# Editing a nanobody against Imm1

The starting design is a 119-residue nanobody that sits across strands and loops of Imm1, an immunity protein from Ruminococcus. Every structure and binding outcome here is computed rather than measured.

Target sequence: MYFDEICKCLIKVNTMLISYDKGDITITDTDEIITLILDLAEKGMNEIWISEDNTSYPALAVLVNGRYACLNYFGNDNGDMYMSRGKENVEVSFNPGGTEWVAPADAVLPINTAIDCIRQFCKNYKLPDCIEWQNGV

Starting nanobody: EVQLVESGGGLVQAGGSLRLSCAASGFGFVTLLSGWYRQAPGKQRVVVASINSLGFTHYANSVKGRFTISRDNAKNTVYLQMNSLKPEDTAVYYCARAFLSSGGWRQSWGQGTQVTVSS

Backbone model:
């Protein structure tokens, strides 16, 4: 027991903070995050925030609705932010903060593309390069 | 355009309290993230506290337990309650908020409000 606790302290574990409508949880396995996000998306409009545990930035806000997503990246202490740029050419509703918002057609991603970006973010906490991004309007 | 107005700064003795306010004006937007930042003379601007659209908050280690960020969605206002103030909290405090609108994303910054803590 004691030796195993010391070993855990010496091994760097990537602990992610996930915030969604049921509260905060911490997860170390990215596949669990993906499973959660897909379950929420199937239920309808949902909002999930991902960051490294115990940090304010960077953070990824994930808006999902069925097979669609919109990603918003918040960079560092300089307030950098980016919105996903997609090619779906559909307007999709999301519910950020519980308020319906129709995302611009050029901000919408297929959910599986969003998942590729989420996996990259969880590995290195940087702006994912799997898609193009747009600055604020 | 969304405009942000900070208020509540001023001069206070160490150990005192101040409450900063950041009111947003305008229509047709959803706030996804709000934050308070501060910049001391000769230093870089740094995040102090943030609150996201789900109501979850983060704090800089230097202010944990002393500062509280909160919001009043009906007034479209975000607050920073600053207790047990120290001279090292002296800075210009800025509100920044990230908005979603029909045209996409944007971020707005307030003009800043001075907080001075005397020993």
């Amino acid at each position: 027991m004691y030796f195993d606790e010391i070993c855990k302290c010496l091994i760097k574990v990537n602990t992610m903070l996930i915030s969604y409508d049921k509260g905060d949880i911490t997860i170390t396995d990215t596949d669990e995050i993906i499973t959660l996000i897909l379950d929420l998306a199937e239920k309808g409009m949902n909002e999930i925030w991902i960051s490294e545990d115990n940090t304010s930035y960077p953070a990824l806000a994930v808006l999902v609705n069925g097979r669609y997503a919109c990603l918003n990246y918040f960079g560092n202490d300089n307030g950098d932010m980016y919105m996903s740029r997609g090619k779906e050419n559909v307007e999709v509703s999301f519910n950020p903060g519980g308020t319906e918002w129709v995302a611009p057609a050029d901000a919408v991603l297929p959910i599986n593309t969003a998942i590729d970006c989420i996996r990259q973010f969880c590995k290195n906490y940087k702006l994912p390069d799997c898609i193009e991004w747009q600055n604020g309007v | 355009e969304v405009q942000l107005v900070e208020s509540g700064g001023g001069l206070v003795q160490a150990g005192g309290s101040l409450r900063l306010s950041c009111a947003a004006s305008g229509f047709g937007f959803v706030t996804l993230l709000s934050g308070w930042y501060r910049q001391a003379p000769g230093k870089q601007r740094v995040v102090v506290a943030s609150i996201n659209s789900l109501g979850f908050t983060h704090y800089a280690n230097s202010v944990k337990g002393r500062f509280t960020i909160s919001r009043d969605n009906a007034k479209n206002t975000v607050y920073l309650q600053m207790n047990s103030l120290k001279p090292e909290d002296t800075a210009v405090y800025y509100c920044a908020r990230a908005f979603l609108s029909s045209g996409g994303w944007r971020q707005s910054w307030g003009q800043g409000t001075q907080v001075t803590v005397s020993s």

Residues are numbered sequentially along each chain, without an antibody numbering scheme. The nanobody's first binding loop, CDR1, lays Leu32 and Leu33 against the target's Trp49 and Phe74. CDR2 gathers around the same tryptophan and nearby polar residues, while CDR3 reaches the target's Met81, Met83 and Trp101. From the framework, Tyr37 hydrogen-bonds to the target's Tyr57.

Each candidate carries one edit to the nanobody and is compared with the parent sequence, meaning the best design so far.

## Leu54Tyr

Would Leu54Tyr change how the nanobody binds? Yes, it is predicted to bind far more weakly. In CDR2, leucine nestles against the target's Tyr20, Glu47 and Trp49. The candidate has no reliable modelled placement, so its contacts are unknown, but a rigid aromatic ring may be too large here. Leucine stays.

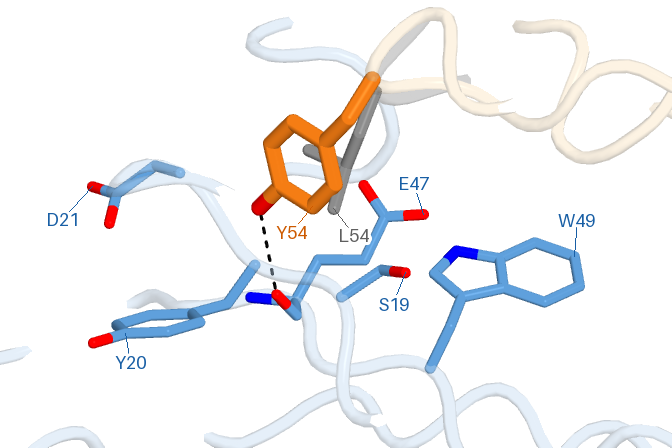
Leu54Tyr near the target's Tyr20, Glu47 and Trp49, with the old side chain gray, the new one orange and target residues blue. Only one of the repeated predictions is pictured each time, with dashes for its possible hydrogen bonds; the discussion ignores those that don't recur across predictions.

## Ser53Leu

Is the Ser53Leu candidate a better binder than the parent sequence? No, it is predicted to be far poorer. This CDR2 serine hydrogen-bonds to the target's Glu47. Leucine adds bulk and has no hydroxyl, either of which could matter, though the modelled complex is too uncertain to tell. The edit is dropped.

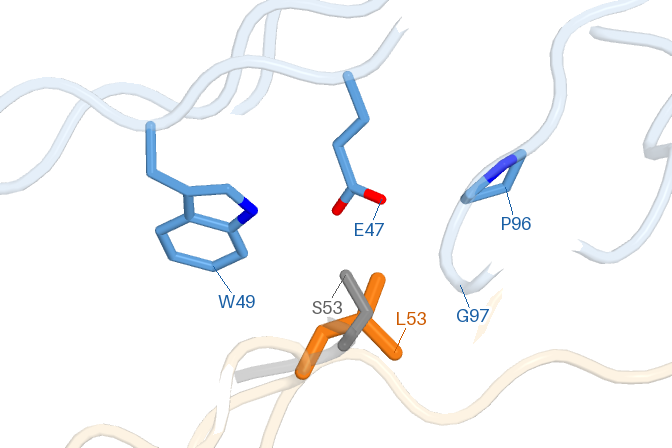
Ser53Leu beside the target's Glu47, Trp49, Pro96 and Gly97.

## Ser53Glu

Does Ser53Glu make the nanobody stick better? No, computed binding is much worse, and serine stays. Again no dependable binding arrangement emerges. Glutamate would put a negative charge where serine bonds to the target's acidic Glu47, so repulsion plausibly adds to the cost of a longer side chain.

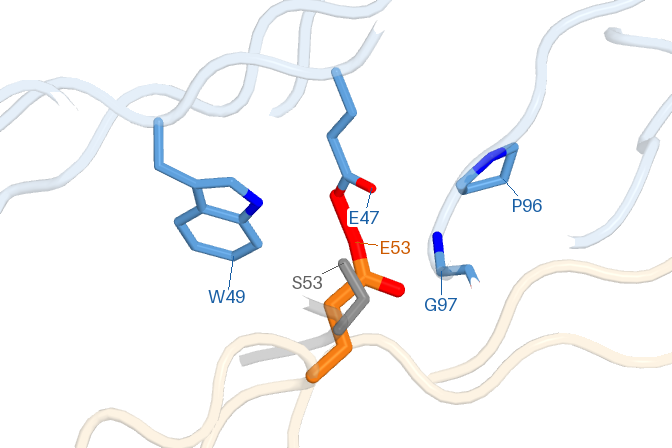
Ser53Glu with the target's Glu47, Trp49, Pro96 and Gly97.

## Asn52Tyr

Is the Asn52Tyr candidate a stronger binder? No, it is expected to be far weaker. Both residues touch the target's Trp49 from CDR2, but with tyrosine the binder's Leu33 and Leu54 lose that tryptophan, and its His58 loses a hydrogen bond to the backbone of the target's Thr55. The ring seems to displace its neighbours, and it is not kept.

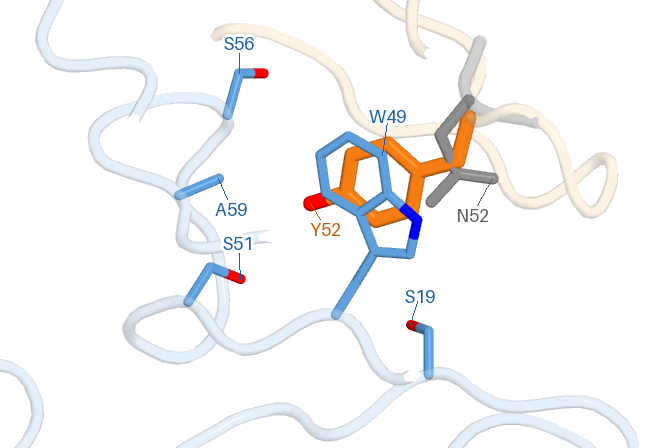
Asn52Tyr among the target's Trp49, Ser51 and Ser56.

## Asn52Arg

What does Asn52Arg do to binding? It strengthens predicted binding, and this candidate becomes the parent sequence. Arginine keeps the contact with the target's Trp49 and adds a hydrogen bond to its Ser51. Long, flexible and tipped with hydrogen-bond donors, it apparently reaches a partner that asparagine cannot.

The surroundings also adjust. The binder's Ser53 and His58 gain hydrogen bonds to the target's Trp49 and Ser56, respectively. Meanwhile, its Leu33 leaves the target's Trp49, and its Phe56 leaves the target's Ser19 and Asp24.

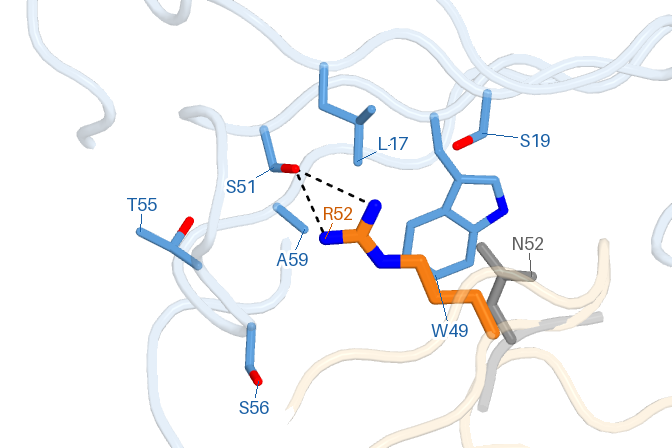
Asn52Arg among the target's Trp49, Ser51, Thr55 and Ser56.

## Phe56Thr

Is it true that Phe56Thr would impair recognition of the target? No, recognition is predicted to improve, and the edit joins Arg52 in the parent sequence. Before the edit, this CDR2 phenylalanine rests only on the target's Leu17. Threonine instead hydrogen-bonds to the target's Ser19 and Asp24, suggesting that a small hydroxyl side chain suits this polar patch.

The binder's Arg52 also gains a bond to the backbone of the target's Thr55, although His58 gives up its bond to the target's Ser56.

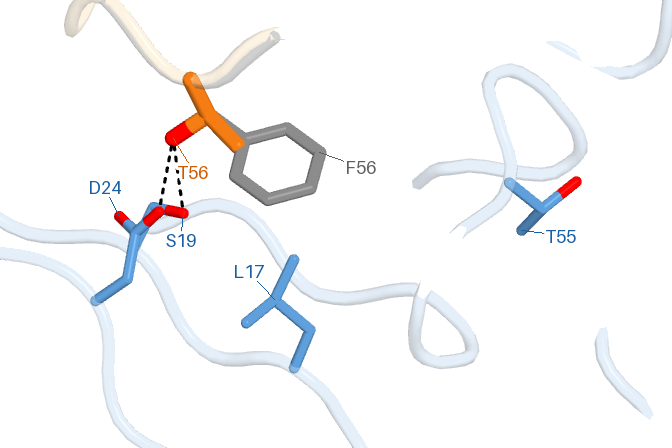
Phe56Thr beside the target's Leu17, Ser19, Asp24 and Thr55.

## Trp105Tyr

Would Trp105Tyr leave the nanobody binding any differently? No, predicted binding is essentially the same, so the parent sequence stands. In CDR3, tryptophan covers the target's Met81, Tyr82, Met83, Asn135 and Gly136. Tyrosine loses Tyr82 and Asn135 but meets the target's Phe74, and its backbone bonds to that of the target's Val137. These exchanges appear to cancel.

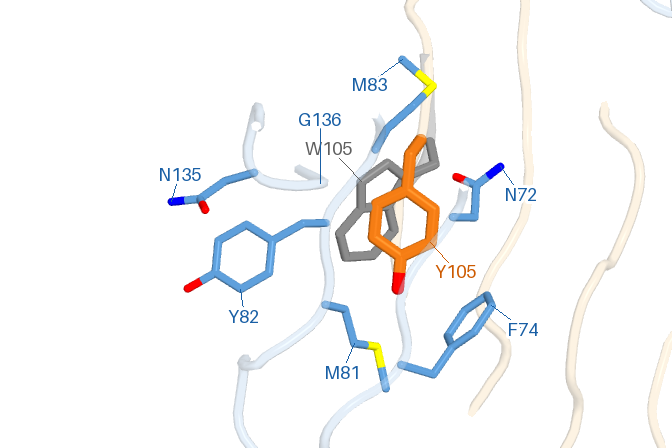
Trp105Tyr near the target's Phe74, Met81, Met83 and Gly136.

## Leu54Asn

Does Leu54Asn give a better binder than the parent sequence? No, the prediction is for a much poorer one. Leucine fits against the target's Ser19, Tyr20, Glu47 and Trp49, which asparagine only grazes. The binder's Arg52 and Ser53 also lose hydrogen bonds.

Asparagine is close to leucine in size but polar. Together with the tyrosine result, this suggests that both hydrophobicity and shape matter here. Leucine is retained.

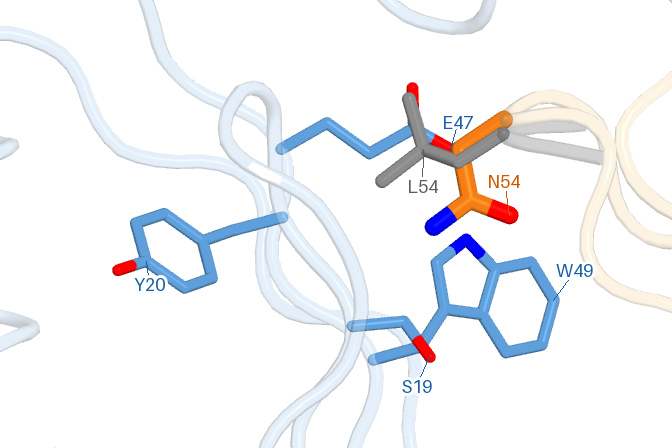
Leu54Asn among the target's Ser19, Tyr20, Glu47 and Trp49.

## Val30Phe

Is the Val30Phe candidate a stronger binder? No, it is modelled as weaker and is set aside. Valine in CDR1 lies against the target's Pro96 and Thr99, whereas phenylalanine merely brushes the proline. The larger side chain makes less contact, perhaps because its ring cannot settle where compact valine does.

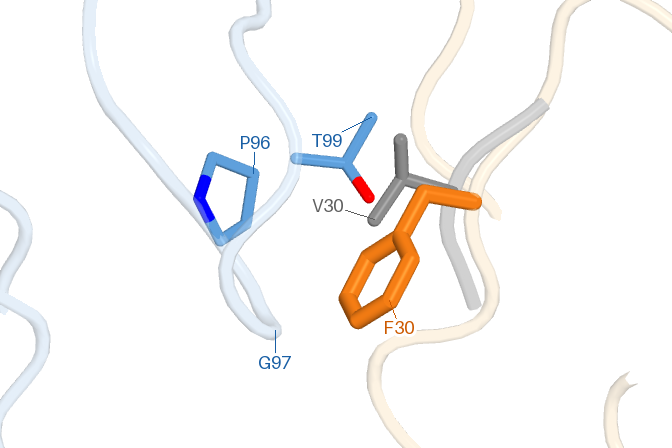
Val30Phe beside the target's Pro96, Gly97 and Thr99.

## Arg52Lys

How does Arg52Lys affect binding? It greatly weakens predicted binding, so arginine stays. Lysine still lies on the target's Trp49, but lacks arginine's hydrogen bonds to the target's Ser51 and the backbone of Thr55 and Ser56. The binder's Tyr37 also loses its bond to the target's Tyr57. Since both side chains are positive, arginine's advantage probably comes from its broad guanidinium group, which can bridge separate acceptors.

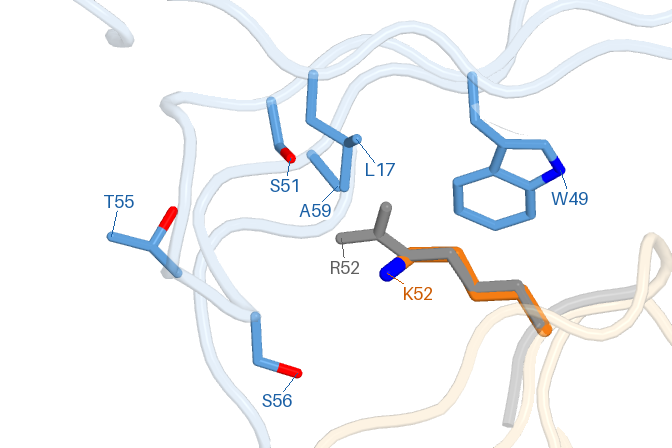
Arg52Lys among the target's Trp49, Ser51, Thr55 and Ser56.

## Leu33Ile

Would Leu33Ile impair recognition of the target? No, computed recognition holds steady. This CDR1 leucine touches the target's Tyr57 and Phe74, and isoleucine keeps both while reaching its Trp49. The aromatic patch seems to accept either hydrophobic shape. With no clear gain, the parent sequence keeps leucine.

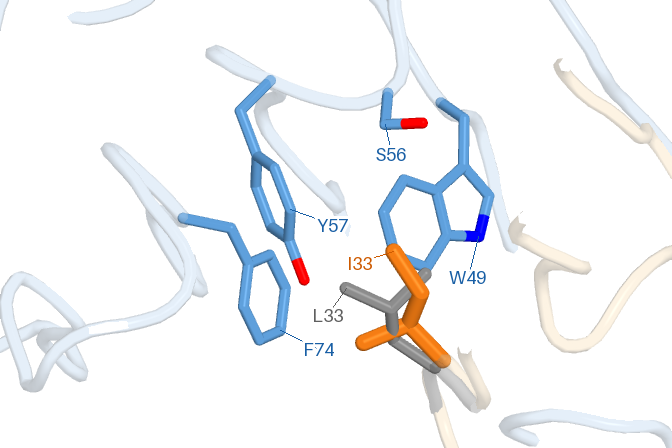
Leu33Ile near the target's Trp49, Tyr57 and Phe74.

## Ser101Asp

Would Ser101Asp alter how tightly the nanobody binds? No, essentially no change is predicted, and serine remains. This CDR3 position hydrogen-bonds to the target's Trp101 through its backbone. Aspartate preserves that bond, which may explain why the new charge matters little.

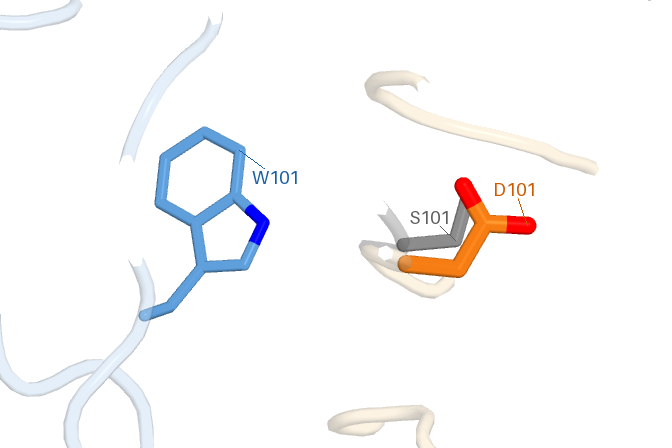
Ser101Asp beside the target's Trp101.

## Ser53Tyr

Is the Ser53Tyr version a better binder than the parent sequence? No, it is expected to be far poorer and is discarded. Serine now hydrogen-bonds to both Glu47 and Trp49 of the target. The candidate cannot be placed with any certainty, but tyrosine's hydroxyl probably sits too far from the backbone to stand in for serine's.

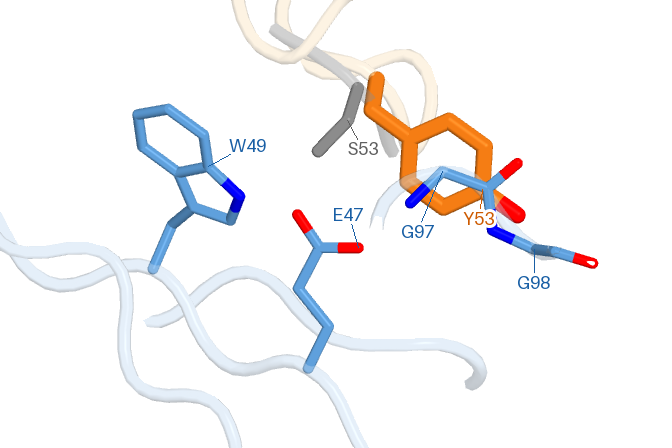
Ser53Tyr near the target's Glu47, Trp49, Gly97 and Gly98.

## Trp105Leu

Does Trp105Leu help the nanobody stick to the target? Yes, it improves predicted binding and enters the parent sequence. Leucine keeps the target's Met81, Tyr82 and Met83, releases Asn135 and Gly136, and picks up Phe74.

A compact aliphatic side chain may fit this hydrophobic patch more comfortably than an aromatic one. Tyrosine also reaches the target's Phe74 without a gain, so that contact alone does not explain the result.

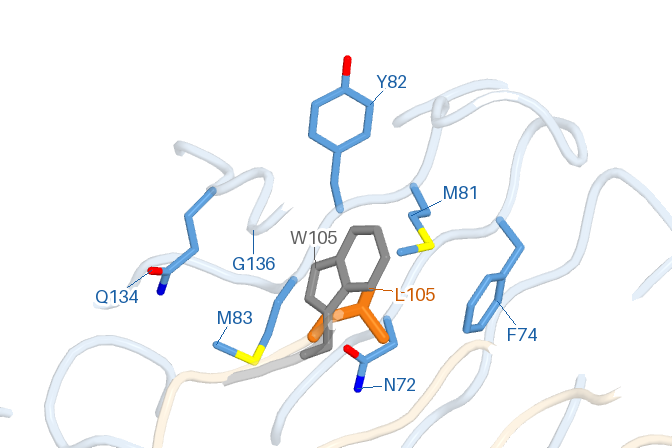
Trp105Leu among the target's Phe74, Met81, Tyr82 and Met83.

## Ser50Leu

Does the Ser50Leu candidate bind more strongly? No, it is predicted to bind about as well, and serine stays. In CDR2, a hydrogen bond to the target's Ser56 gives way to packing against its Ser56 and Tyr57. The binder's Arg52 also loses its bond to the backbone of the target's Thr55. The added packing may just offset these losses.

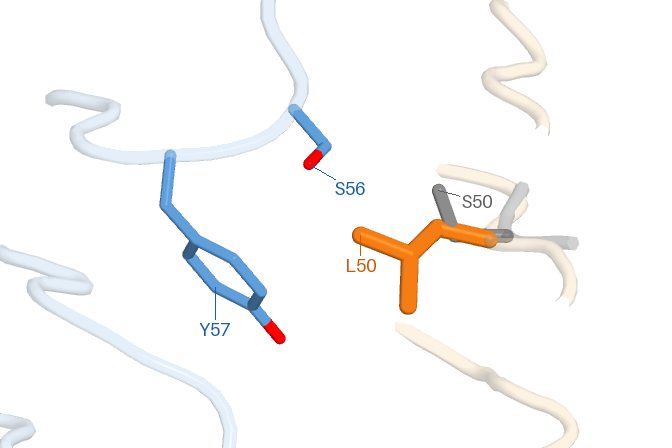
Ser50Leu beside the target's Ser56 and Tyr57.

## Ser101Phe

What does Ser101Phe do to binding? Nothing notable in the prediction, so the parent sequence is unchanged. The binder's backbone still bonds to the target's Trp101. With serine, aspartate and phenylalanine faring alike, this side chain appears to contribute little.

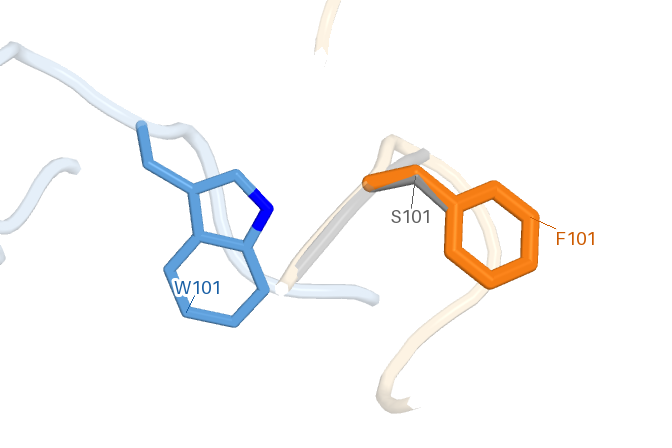
Ser101Phe next to the target's Trp101.

## Ser53Tyr with Leu105

Would Ser53Tyr impair recognition now that the parent sequence carries Leu105? Yes, predicted recognition suffers greatly, and serine is kept. Tyrosine trades the hydrogen bonds with the target's Glu47 and Trp49 for one to the backbone of its Gly97. The binder's Leu54 comes away from the target's Ser19 and Trp49, and Arg52 loses its bond to the target's Thr55. The bulky ring seems to unsettle neighbouring CDR2 residues.

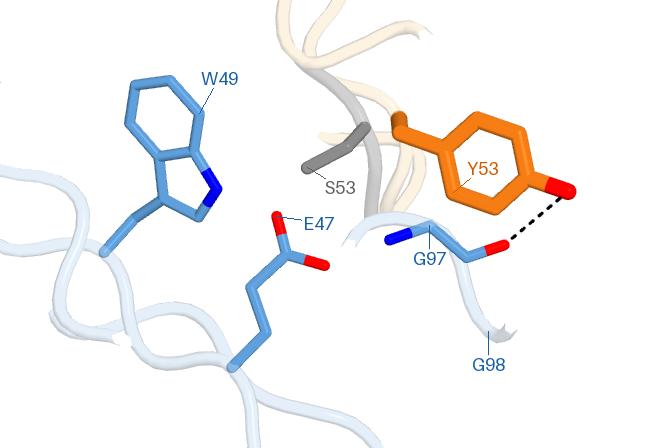
Ser53Tyr with the target's Glu47, Trp49, Gly97 and Gly98.

## Gln107Arg

Would Gln107Arg make the nanobody bind any differently? No, computed binding is about the same, and the edit is not carried forward. Glutamine in CDR3 touches the target's Met81. Arginine keeps that contact, meets the target's Gly79 and forms a backbone-to-backbone hydrogen bond with its Val137. The contacts do not explain why these additions bring no gain.

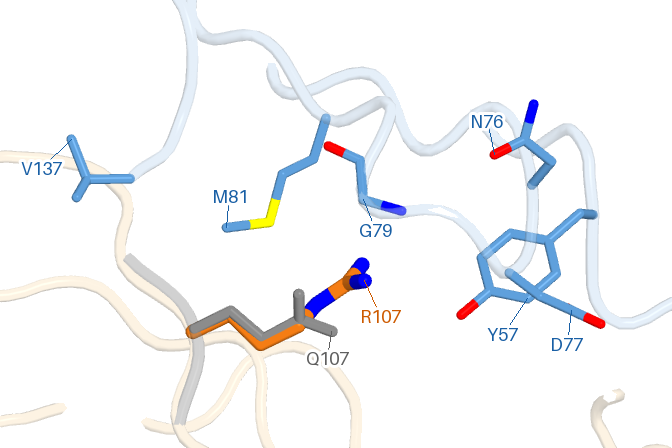
Gln107Arg near the target's Gly79, Met81 and Val137.

## The resulting design

The best design in the series combines Asn52Arg, Phe56Thr and Trp105Leu. Its interface is modelled with confidence, and its predicted binding ranks far above that of the starting design.

Final nanobody: EVQLVESGGGLVQAGGSLRLSCAASGFGFVTLLSGWYRQAPGKQRVVVASIRSLGTTHYANSVKGRFTISRDNAKNTVYLQMNSLKPEDTAVYYCARAFLSSGGLRQSWGQGTQVTVSS

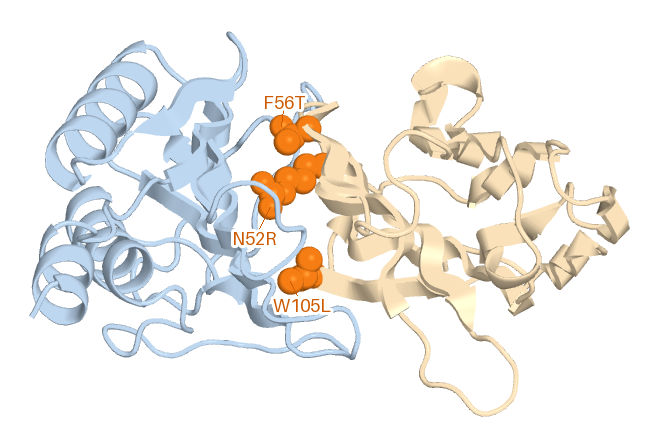
The whole final complex, with the target pale blue, the binder pale orange and the binder's Arg52, Thr56 and Leu105 side chains as orange spheres.

## What Imm1 wants from a binder

The predictions favor a closely fitted CDR2 around the target's Trp49. On the binder, that means arginine at 52 for its hydrogen bonds, small serine at 53 facing the target's Glu47, hydrophobic leucine at 54, and threonine at 56 to meet the target's Ser19 and Asp24.

Elsewhere they favor compact hydrophobic side chains: valine at 30, leucine or isoleucine at 33, and leucine at 105 against the target's Phe74 and methionines. The binder's Leu32, Tyr37, His58 and Leu100 also line the interface, though no edit tests them. Its positions 50, 101 and 107 tolerate the replacements tried without benefiting.

The predictions argue against tyrosine at binder positions 52, 53 or 54, lysine at 52, larger or acidic residues at 53, asparagine at 54 and phenylalanine at 30.